Scientist: The target is thiamine phosphate synthase from Kordiimonadales: MVKPFTPVRHQICRRAGVCVAVYIADRGRGADPLSIIRHLPAGAFVLYRDYDAVDRAAYARGLASACRKRHLPLIVAGDARLARAVKADGLHLPEYQLYRRPASWRGLLTAATHSRRALHFARLRGVDLALVSPVFETRSHPGARTLGVHRLARLVRGAGVRFAALGGVKKANAGRLRGLPLAAIAMMDGWN

The starting binder is a nanobody: QVQLAESGGGLVQPGGSLRLSCSASGGTFRITVMGWYRQAPGKQRELVASILVVFGGITNYADSVKGRFTISRDNVEKRVYLEMNNLKPEDTAVYYCNARTSGGEYWGQGTQVTVSS

Predicted structure:
């Protein structure tokens, strides 16, 4: 069944000029995803990372149930078998998985990318959306080198794959992304 | 199981236009990408156009059809369309609707497009 797309209405998305938003769900890096999902705007995608959780499969099942109740699309990172088991809409590849033999996957495919080489492999692997990070400075990684708007633009030019901006995107800086051919914004925080 | 039904093929003169339609039904997985492929006699099936139905309808096109073909969708009728303009003899092929889901990939039965004088 073809399901309708719901444009995300969120202040940060409006400032950046996009209608697609991805919530990065990771208990190791932020608030409890089950709590955040209750207040996500309609149509937001949920991308479940939580790579090191000992209860990952059980938590993913609960998260998938919550996403279904809210009609939120779910992307599961790193594990195609888990993604299929919870009937996720997509699979997300951490960057290292771009370089190895891919699992058979025909649903939505996203990938973490931090370089031109990663974007090249994302295109070759048929990635539907590349998450490009880090764009802006974050409190969780102070002092880390970031792309900023100009390096981001240079990095994605001619890459041949749709991309989302990830890393430090907030109300104060989202407007700086206008004019870039973004497909989406991805955020761990800022959904309240 | 997803079922795809194509329509709109036919015979048209060079420079002419056609509109293909595809409807999807059934299945337990959300369809995330829909597209059109074509296969000419003696050639491999090739992507013509695709649309990311879950990401705001972001589109992609083969270089050979850019500027001439447009893929679009109608959320109310749960259909995708391929508007084909300025048709050329090399566009002659069977055109197949395709849907991608986490549970698998699905194909329509195909519709013939013939561009001939």
């Amino acid at each position: 069944m073809v399901k309708p797309f719901t444009p995300v209405r969120h202040q940060i998305c409006r400032r950046a000029g996009v209608c697609v938003a991805v919530y990065i769900a990771d208990r190791g890096r932020g608030a409890d995803p089950l709590s955040i999902i209750r207040h996500l705007p309609a149509g937001a995608f949920v991308l479940y990372r939580d790579y090191d959780a000992v209860d990952r499969a059980a938590y993913a099942r609960g998260l998938a149930s919550a996403c279904r109740k809210r009609h939120l699309p779910l992307i599961v990172a790193g594990d195609a078998r888990l993604a299929r088991a919870v009937k996720a809409d997509g699979l997300h590849l951490p960057e290292y998985q771009l370089y190895r033999r891919p699992a058979s996957w025909r649903g939505l495919l996203t990938a973490a990318t931090h370089s031109r080489r990663a974007l090249h492999f994302a295109r070759l692997r048929g990635v539907d959306l590349a998450l490009v990070s880090p764009v802006f400075e974050t409190r969780s990684h102070p002092g880390a080198r970031t792309l900023g708007v100009h390096r981001l633009a240079r990095l994605v030019r001619g890459a041949g794959v749709r991309f989302a901006a990830l890393g430090g995107v907030k109300k104060a800086n989202a407007g700086r992304l206008r004019g870039l051919p973004l497909a989406a914004i991805a955020m761990m925080d800022g959904w309240n | 199981q997803v079922q795809l039904a194509e329509s709109g093929g036919g015979l048209v003169q060079p420079g002419g236009s056609l509109r293909l339609s595809c409807s999807a039904s059934g299945g337990t997985f959300r369809i995330t990408v829909m597209g059109w492929y074509r296969q000419a006699p003696g050639k491999q099936r090739e992507l013509v156009a695709s649309i990311l139905v879950v990401f705001g309808g972001i589109t992609n096109y083969a270089d050979s059809v850019k500027g001439r073909f447009t893929i679009s969708r109608d959320n109310v009728e749960k259909r995708v369309y391929l508007e084909m303009n300025n048709l050329k003899p090399e566009d002659t092929a069977v055109y197949y609707c395709n849907a991608r889901t986490s549970g698998g990939e699905y194909w329509g039965q195909g519709t013939q497009v013939t561009v001939s004088s």

How does it sit?

Colleague: The structures and binding effects here are computed, not measured, and may be mistaken. Numbering runs sequentially along each chain. In the binder's CDR1 loop, Phe29 lies against target Lys87 and Arg30 forms a salt bridge with target Asp89. In CDR2, Val54 and Phe55 cover a hydrophobic patch formed by the target's Val20, Phe45, Leu108 and Leu129. CDR3 hydrogen-bonds to the backbone of target loops.

Scientist: If Phe29 to Ser goes into the binder, is the complex more or less stable?

Colleague: Far less stable, by prediction. Serine removes the ring resting against target Lys87, which may be an important support. The variant has no reliable placement, so its new contacts are unknown.

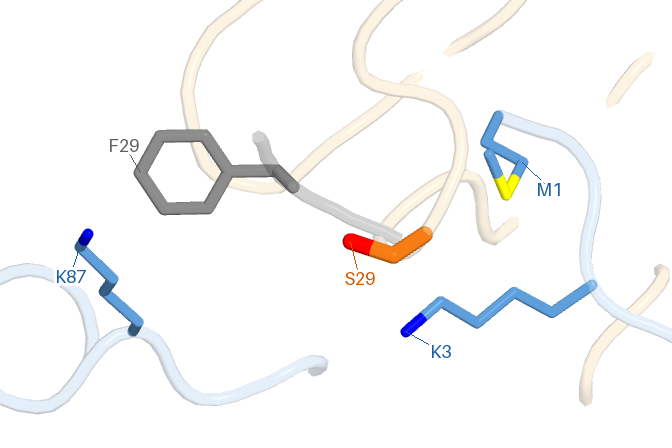
Phe29 to Ser, overlaid on the earlier pose, with the old side chain gray, the new one orange and target Met1, Lys3 and Lys87 blue. Here and below, any dashes link polar atoms that lie close in one sampled model; the discussion ignores those that don't recur across predictions.

Scientist: How would Gly103 to Glu change the binder's engagement?

Colleague: Predicted engagement is about unchanged. Neither residue keeps a consistent contact with the target, and the starting design remains the current lead.

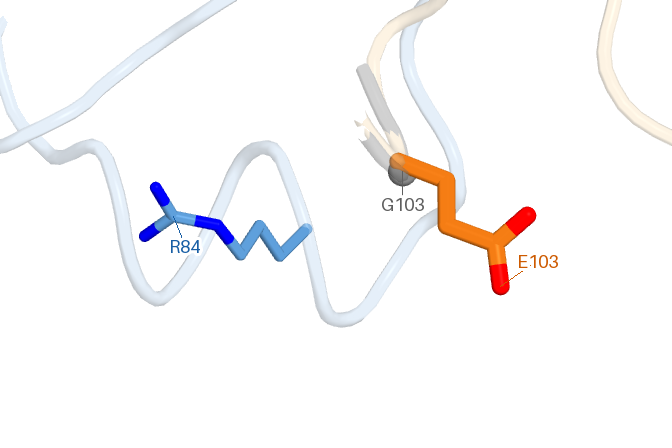
Gly103 to Glu, with target Arg84.

Scientist: Do Arg30 to Met and Val54 to Pro together weaken binding?

Colleague: No, they strengthen predicted binding, and both enter the current lead. Met30 gives up the salt bridge to target Asp89 but hydrogen-bonds to it through the backbone and reaches target Phe45, a suitable partner for a nonpolar chain. Pro54 only grazes the patch that valine covered. The binder also shifts, pairing its Gly26 and Gly27 backbone with the target's N-terminus. Neither mutation can take sole credit.

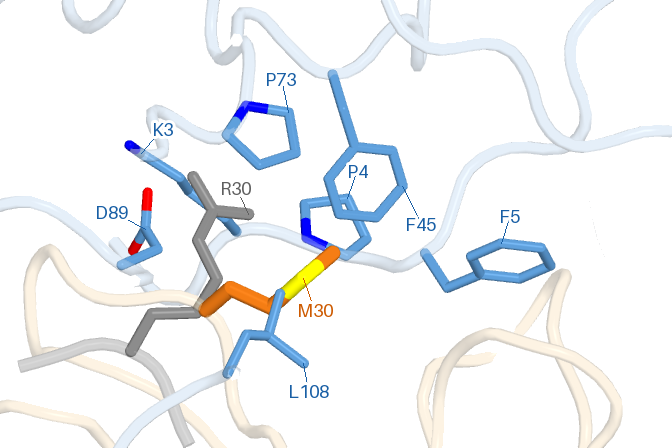
Arg30 to Met, with target residues including Phe45, Pro73 and Asp89.

Scientist: With Ile58 to Val in the binder, is the complex more or less stable?

Colleague: More stable in the model, so Val58 is carried forward. Both residues touch target Arg162, which leaves the gain unexplained locally. Binder Met30 and Thr32 gain contacts with target Leu108, so perhaps the smaller side chain lets the binder settle differently.

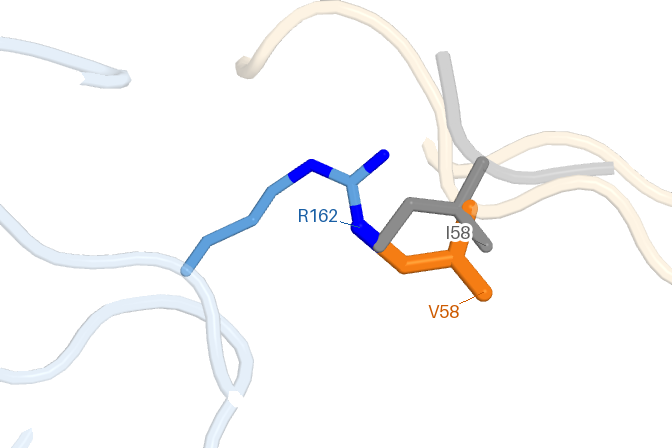
Ile58 to Val, with target Arg162.

Scientist: What does Gly57 to Asp do to the binder's engagement?

Colleague: It is predicted to strengthen it, and joins the current lead. Glycine offers target Arg162 a backbone hydrogen bond, whereas aspartate lies against it and forms a salt bridge. That charge pairing plausibly outweighs the contacts lost by binder Phe29 and Thr32.

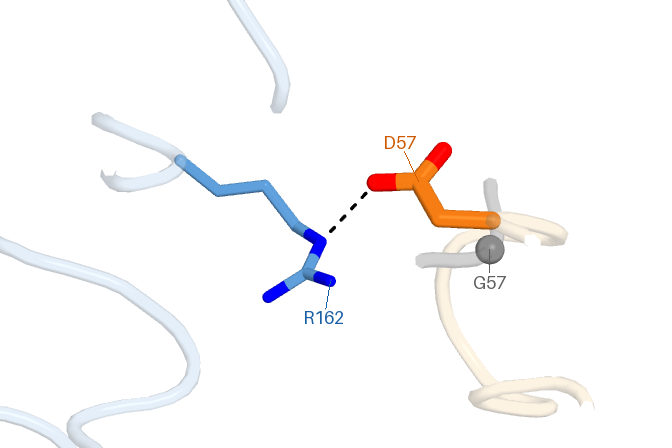
Gly57 to Asp, with target Arg162.

Scientist: Does Phe29 to Asp weaken binding?

Colleague: Yes, predicted binding is weaker. Asp29 makes a backbone hydrogen bond with target Lys3 but loses the contact with target Lys87. No salt bridge appears despite the opposite charges, suggesting that this lysine is better met by a ring along its hydrocarbon stem.

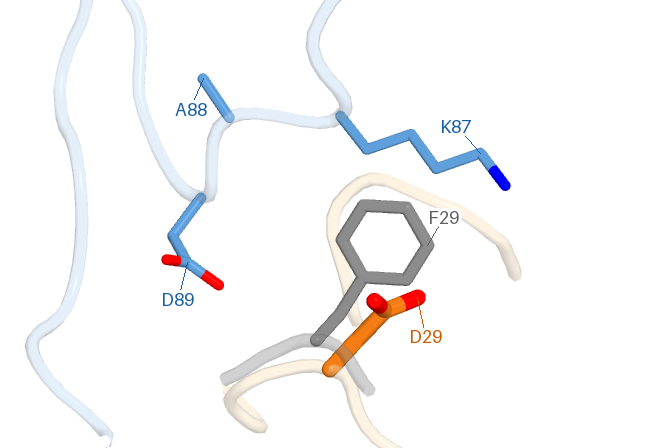
Phe29 to Asp, with target Lys87, Ala88 and Asp89.

Scientist: If the binder takes Phe29 to Tyr and Thr101 to Ala, is the complex more or less stable?

Colleague: It is expected to be much less stable. Tyr29 keeps target Lys87 and adds Ala88 and a backbone bond to Lys3. Ala101 bonds to the backbone of target Gly107, which threonine only brushes. However, binder Asp57 loses its salt bridge and Met30 leaves target Leu108. Those losses may dominate, though the trial cannot say which mutation causes them.

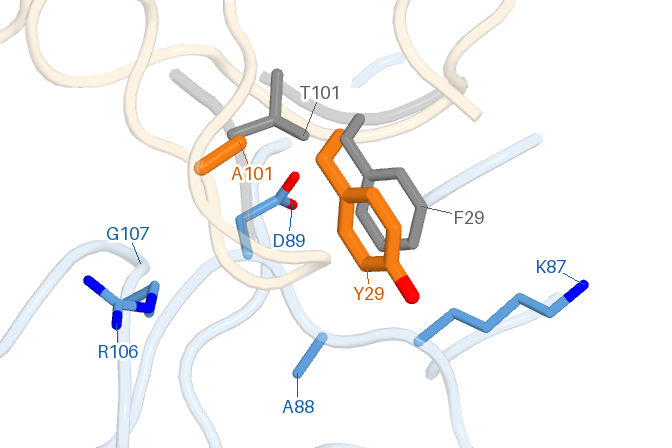
Phe29 to Tyr and Thr101 to Ala, with target residues including Lys87, Ala88 and Gly107.

Scientist: How would Glu105 to Trp affect the binder's engagement?

Colleague: Modelled engagement falls sharply. In the current lead, Glu105 has no lasting target contact, and tryptophan merely skims target Arg106. Binder Phe55 gains contacts while Met30 and Leu52 lose some, so the bulky ring may disturb the fit while offering little itself.

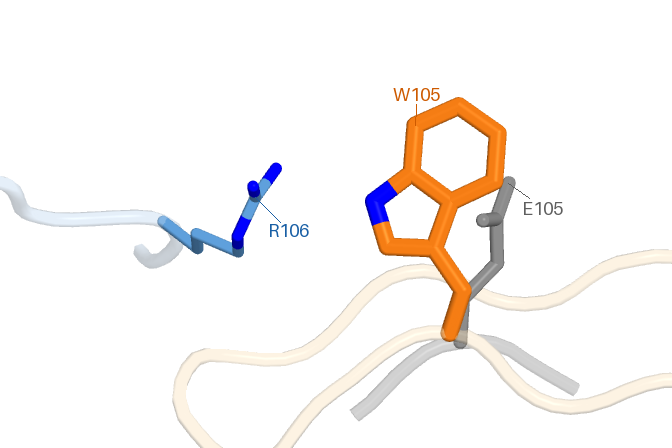
Glu105 to Trp, with target Arg106.

Scientist: Does Arg100 to Glu weaken the binder's hold?

Colleague: Yes, greatly, according to the prediction. Arg100 lies along target Arg106 and hydrogen-bonds to its backbone. Glutamate might seem a natural partner for arginine, but its side chain cannot donate that bond. This is only a possible cause, since the variant cannot be placed with confidence.

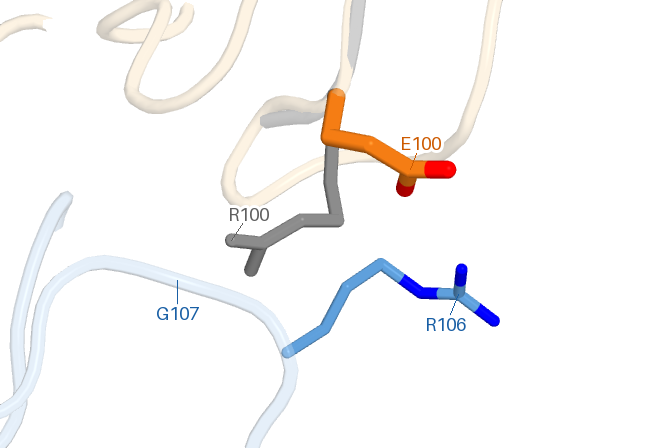
Arg100 to Glu, overlaid on the earlier pose, with target Arg106 and Gly107.

Scientist: Would Gly26 to Leu with Val53 to Ile make the complex more or less stable?

Colleague: Far less stable, as computed. The backbone bond from binder position 26 moves from target Val2 to Met1, with leucine resting on Val2. Ile53 meets target Phe5 more fully than valine does. Binder Pro54 and Phe55 gain contacts, but Met30 and Leu52 lose some. Added bulk at either site may unsettle the interface.

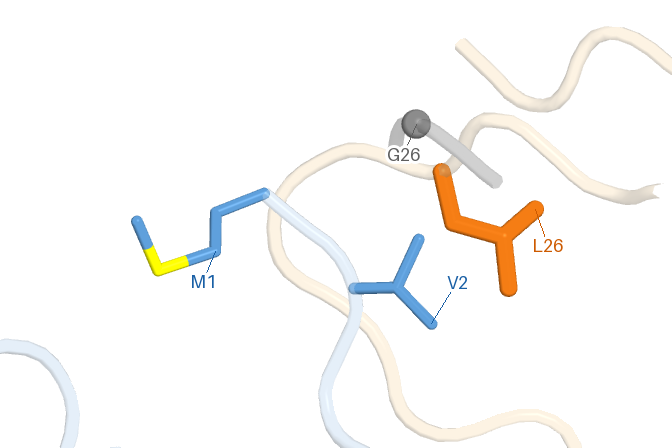
Gly26 to Leu, with target Met1 and Val2.

Scientist: How does Arg100 to Gln change the binder's engagement?

Colleague: It weakens predicted engagement severely. Both the hydrogen bond and the packing with target Arg106 disappear, with nothing steady in their place. Glutamine is neutral and can donate hydrogen bonds, so, taken with glutamate, it suggests that arginine's reach or positive charge matters.

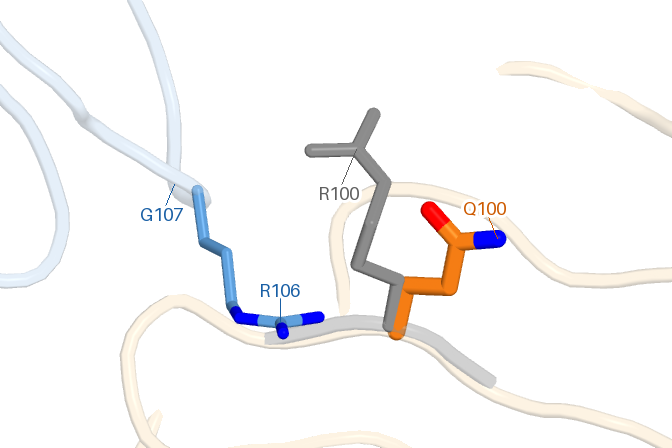
Arg100 to Gln, with target Arg106 and Gly107.

Scientist: Is binding weaker with Gly27 to Pro?

Colleague: Yes, it is predicted to be far weaker. Gly27 pairs with the backbone of target Met1 and Val2. Proline lacks an amide hydrogen and restricts the backbone, which could spoil that pairing, though there is no dependable structure to confirm it.

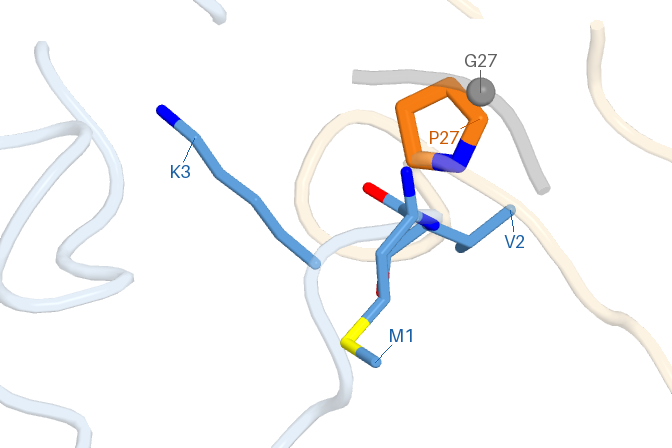
Gly27 to Pro, overlaid on the earlier pose, with target Met1, Val2 and Lys3.

Scientist: If Met30 to Arg and Asp57 to Gly go into the binder, is the complex more or less stable?

Colleague: Computed stability is much lower. Arg30 regains its salt bridge with target Asp89 but lacks methionine's contacts with target Lys3, Phe45 and Leu108. Gly57 lets go of target Arg162, and the binder shifts. This agrees with the earlier benefit of Asp57 but does not isolate the effect of Met30.

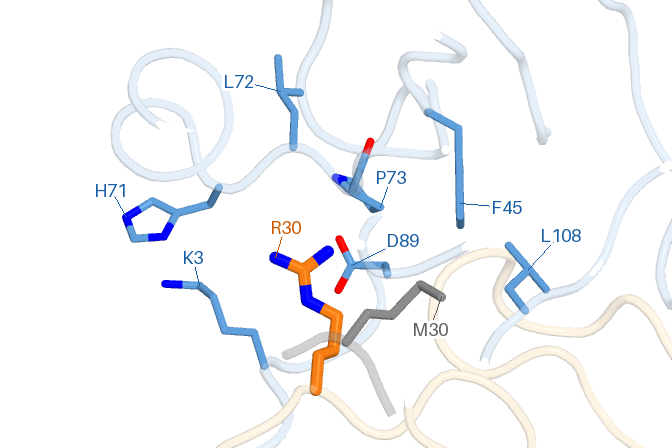
Met30 to Arg, with target residues including Phe45, Pro73, Asp89 and Leu108.

Scientist: What do Phe29 to Arg and Gly104 to Asp do to the binder's engagement?

Colleague: Together they are expected to weaken it greatly. Arg29 still touches target Lys87 but brings two positive charges close, while Asp104 loses glycine's faint contact with target Arg106. Repulsion may contribute, although either mutation could be responsible.

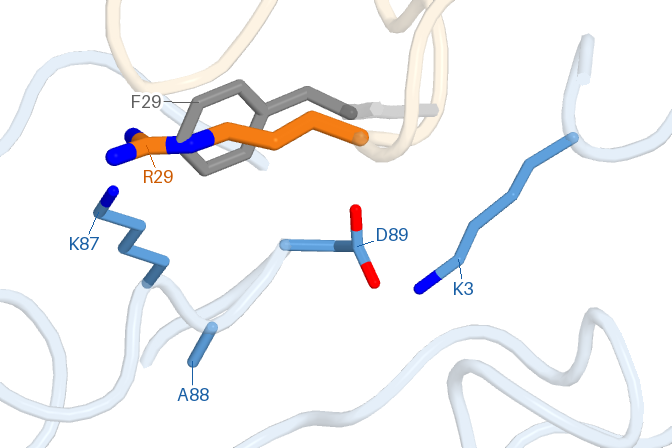
Phe29 to Arg, with target Lys3, Lys87, Ala88 and Asp89.

Scientist: Does Thr32 to Ser weaken the binder's hold?

Colleague: Yes, in the prediction it does. Both residues touch target Leu108, so the contacts don't explain the difference. Threonine's extra methyl group may improve the fit or steady the loop.

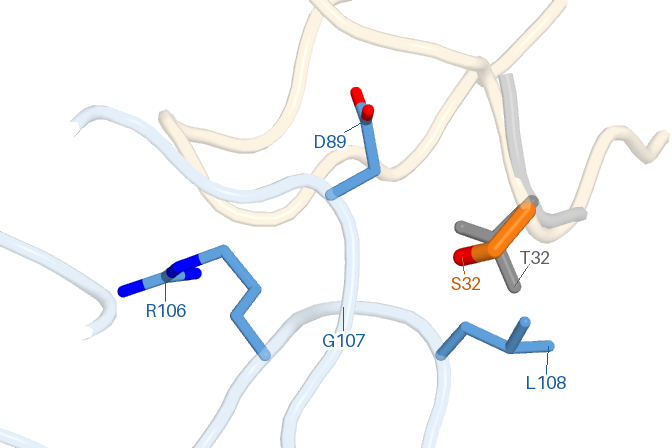
Thr32 to Ser, with target Asp89, Arg106, Gly107 and Leu108.

Scientist: Which design is best overall?

Colleague: The one carrying Arg30 to Met, Val54 to Pro, Ile58 to Val and Gly57 to Asp. It has a confidently modelled interface and is predicted to bind far better than the start.

Its sequence is: QVQLAESGGGLVQPGGSLRLSCSASGGTFMITVMGWYRQAPGKQRELVASILVPFGDVTNYADSVKGRFTISRDNVEKRVYLEMNNLKPEDTAVYYCNARTSGGEYWGQGTQVTVSS

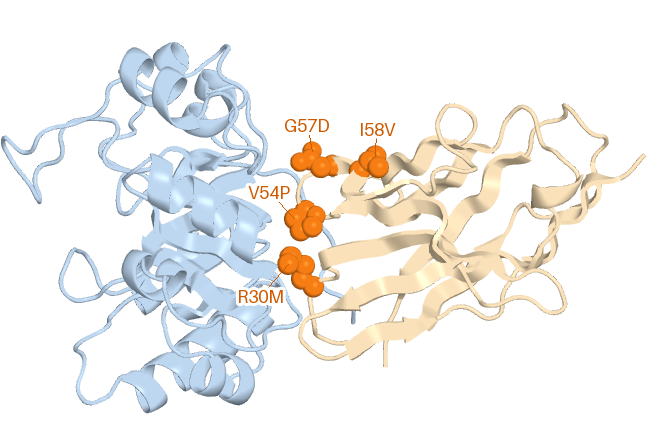
The whole final complex, with the target pale blue, the binder pale orange and side chains that differ from the start as orange spheres.

Scientist: So what does this target want from a binder?

Colleague: In CDR1, the predictions favor glycines at 26 and 27 for backbone pairing with the target's N-terminus, phenylalanine at 29 against target Lys87, and threonine at 32 beside target Leu108. Nonpolar Met30 and Pro54, favored as a pair, meet target Phe45.

In CDR2, they favor aspartate at 57 opposite target Arg162 and valine over isoleucine at 58. In CDR3, they favor arginine at 100, reaching the backbone of target Arg106. Binder Leu52, Phe55 and Ser102 also carry the interface, though no trial varies them.

The predictions argue against small polar residues at 29, proline at 27, shorter side chains at 32 or 100, and tryptophan at 105. They also caution against assuming that a nearby positive charge calls for an acid: that helps at 57, where a salt bridge forms, but hurts at 29 and 100, where it replaces a side chain that already fits.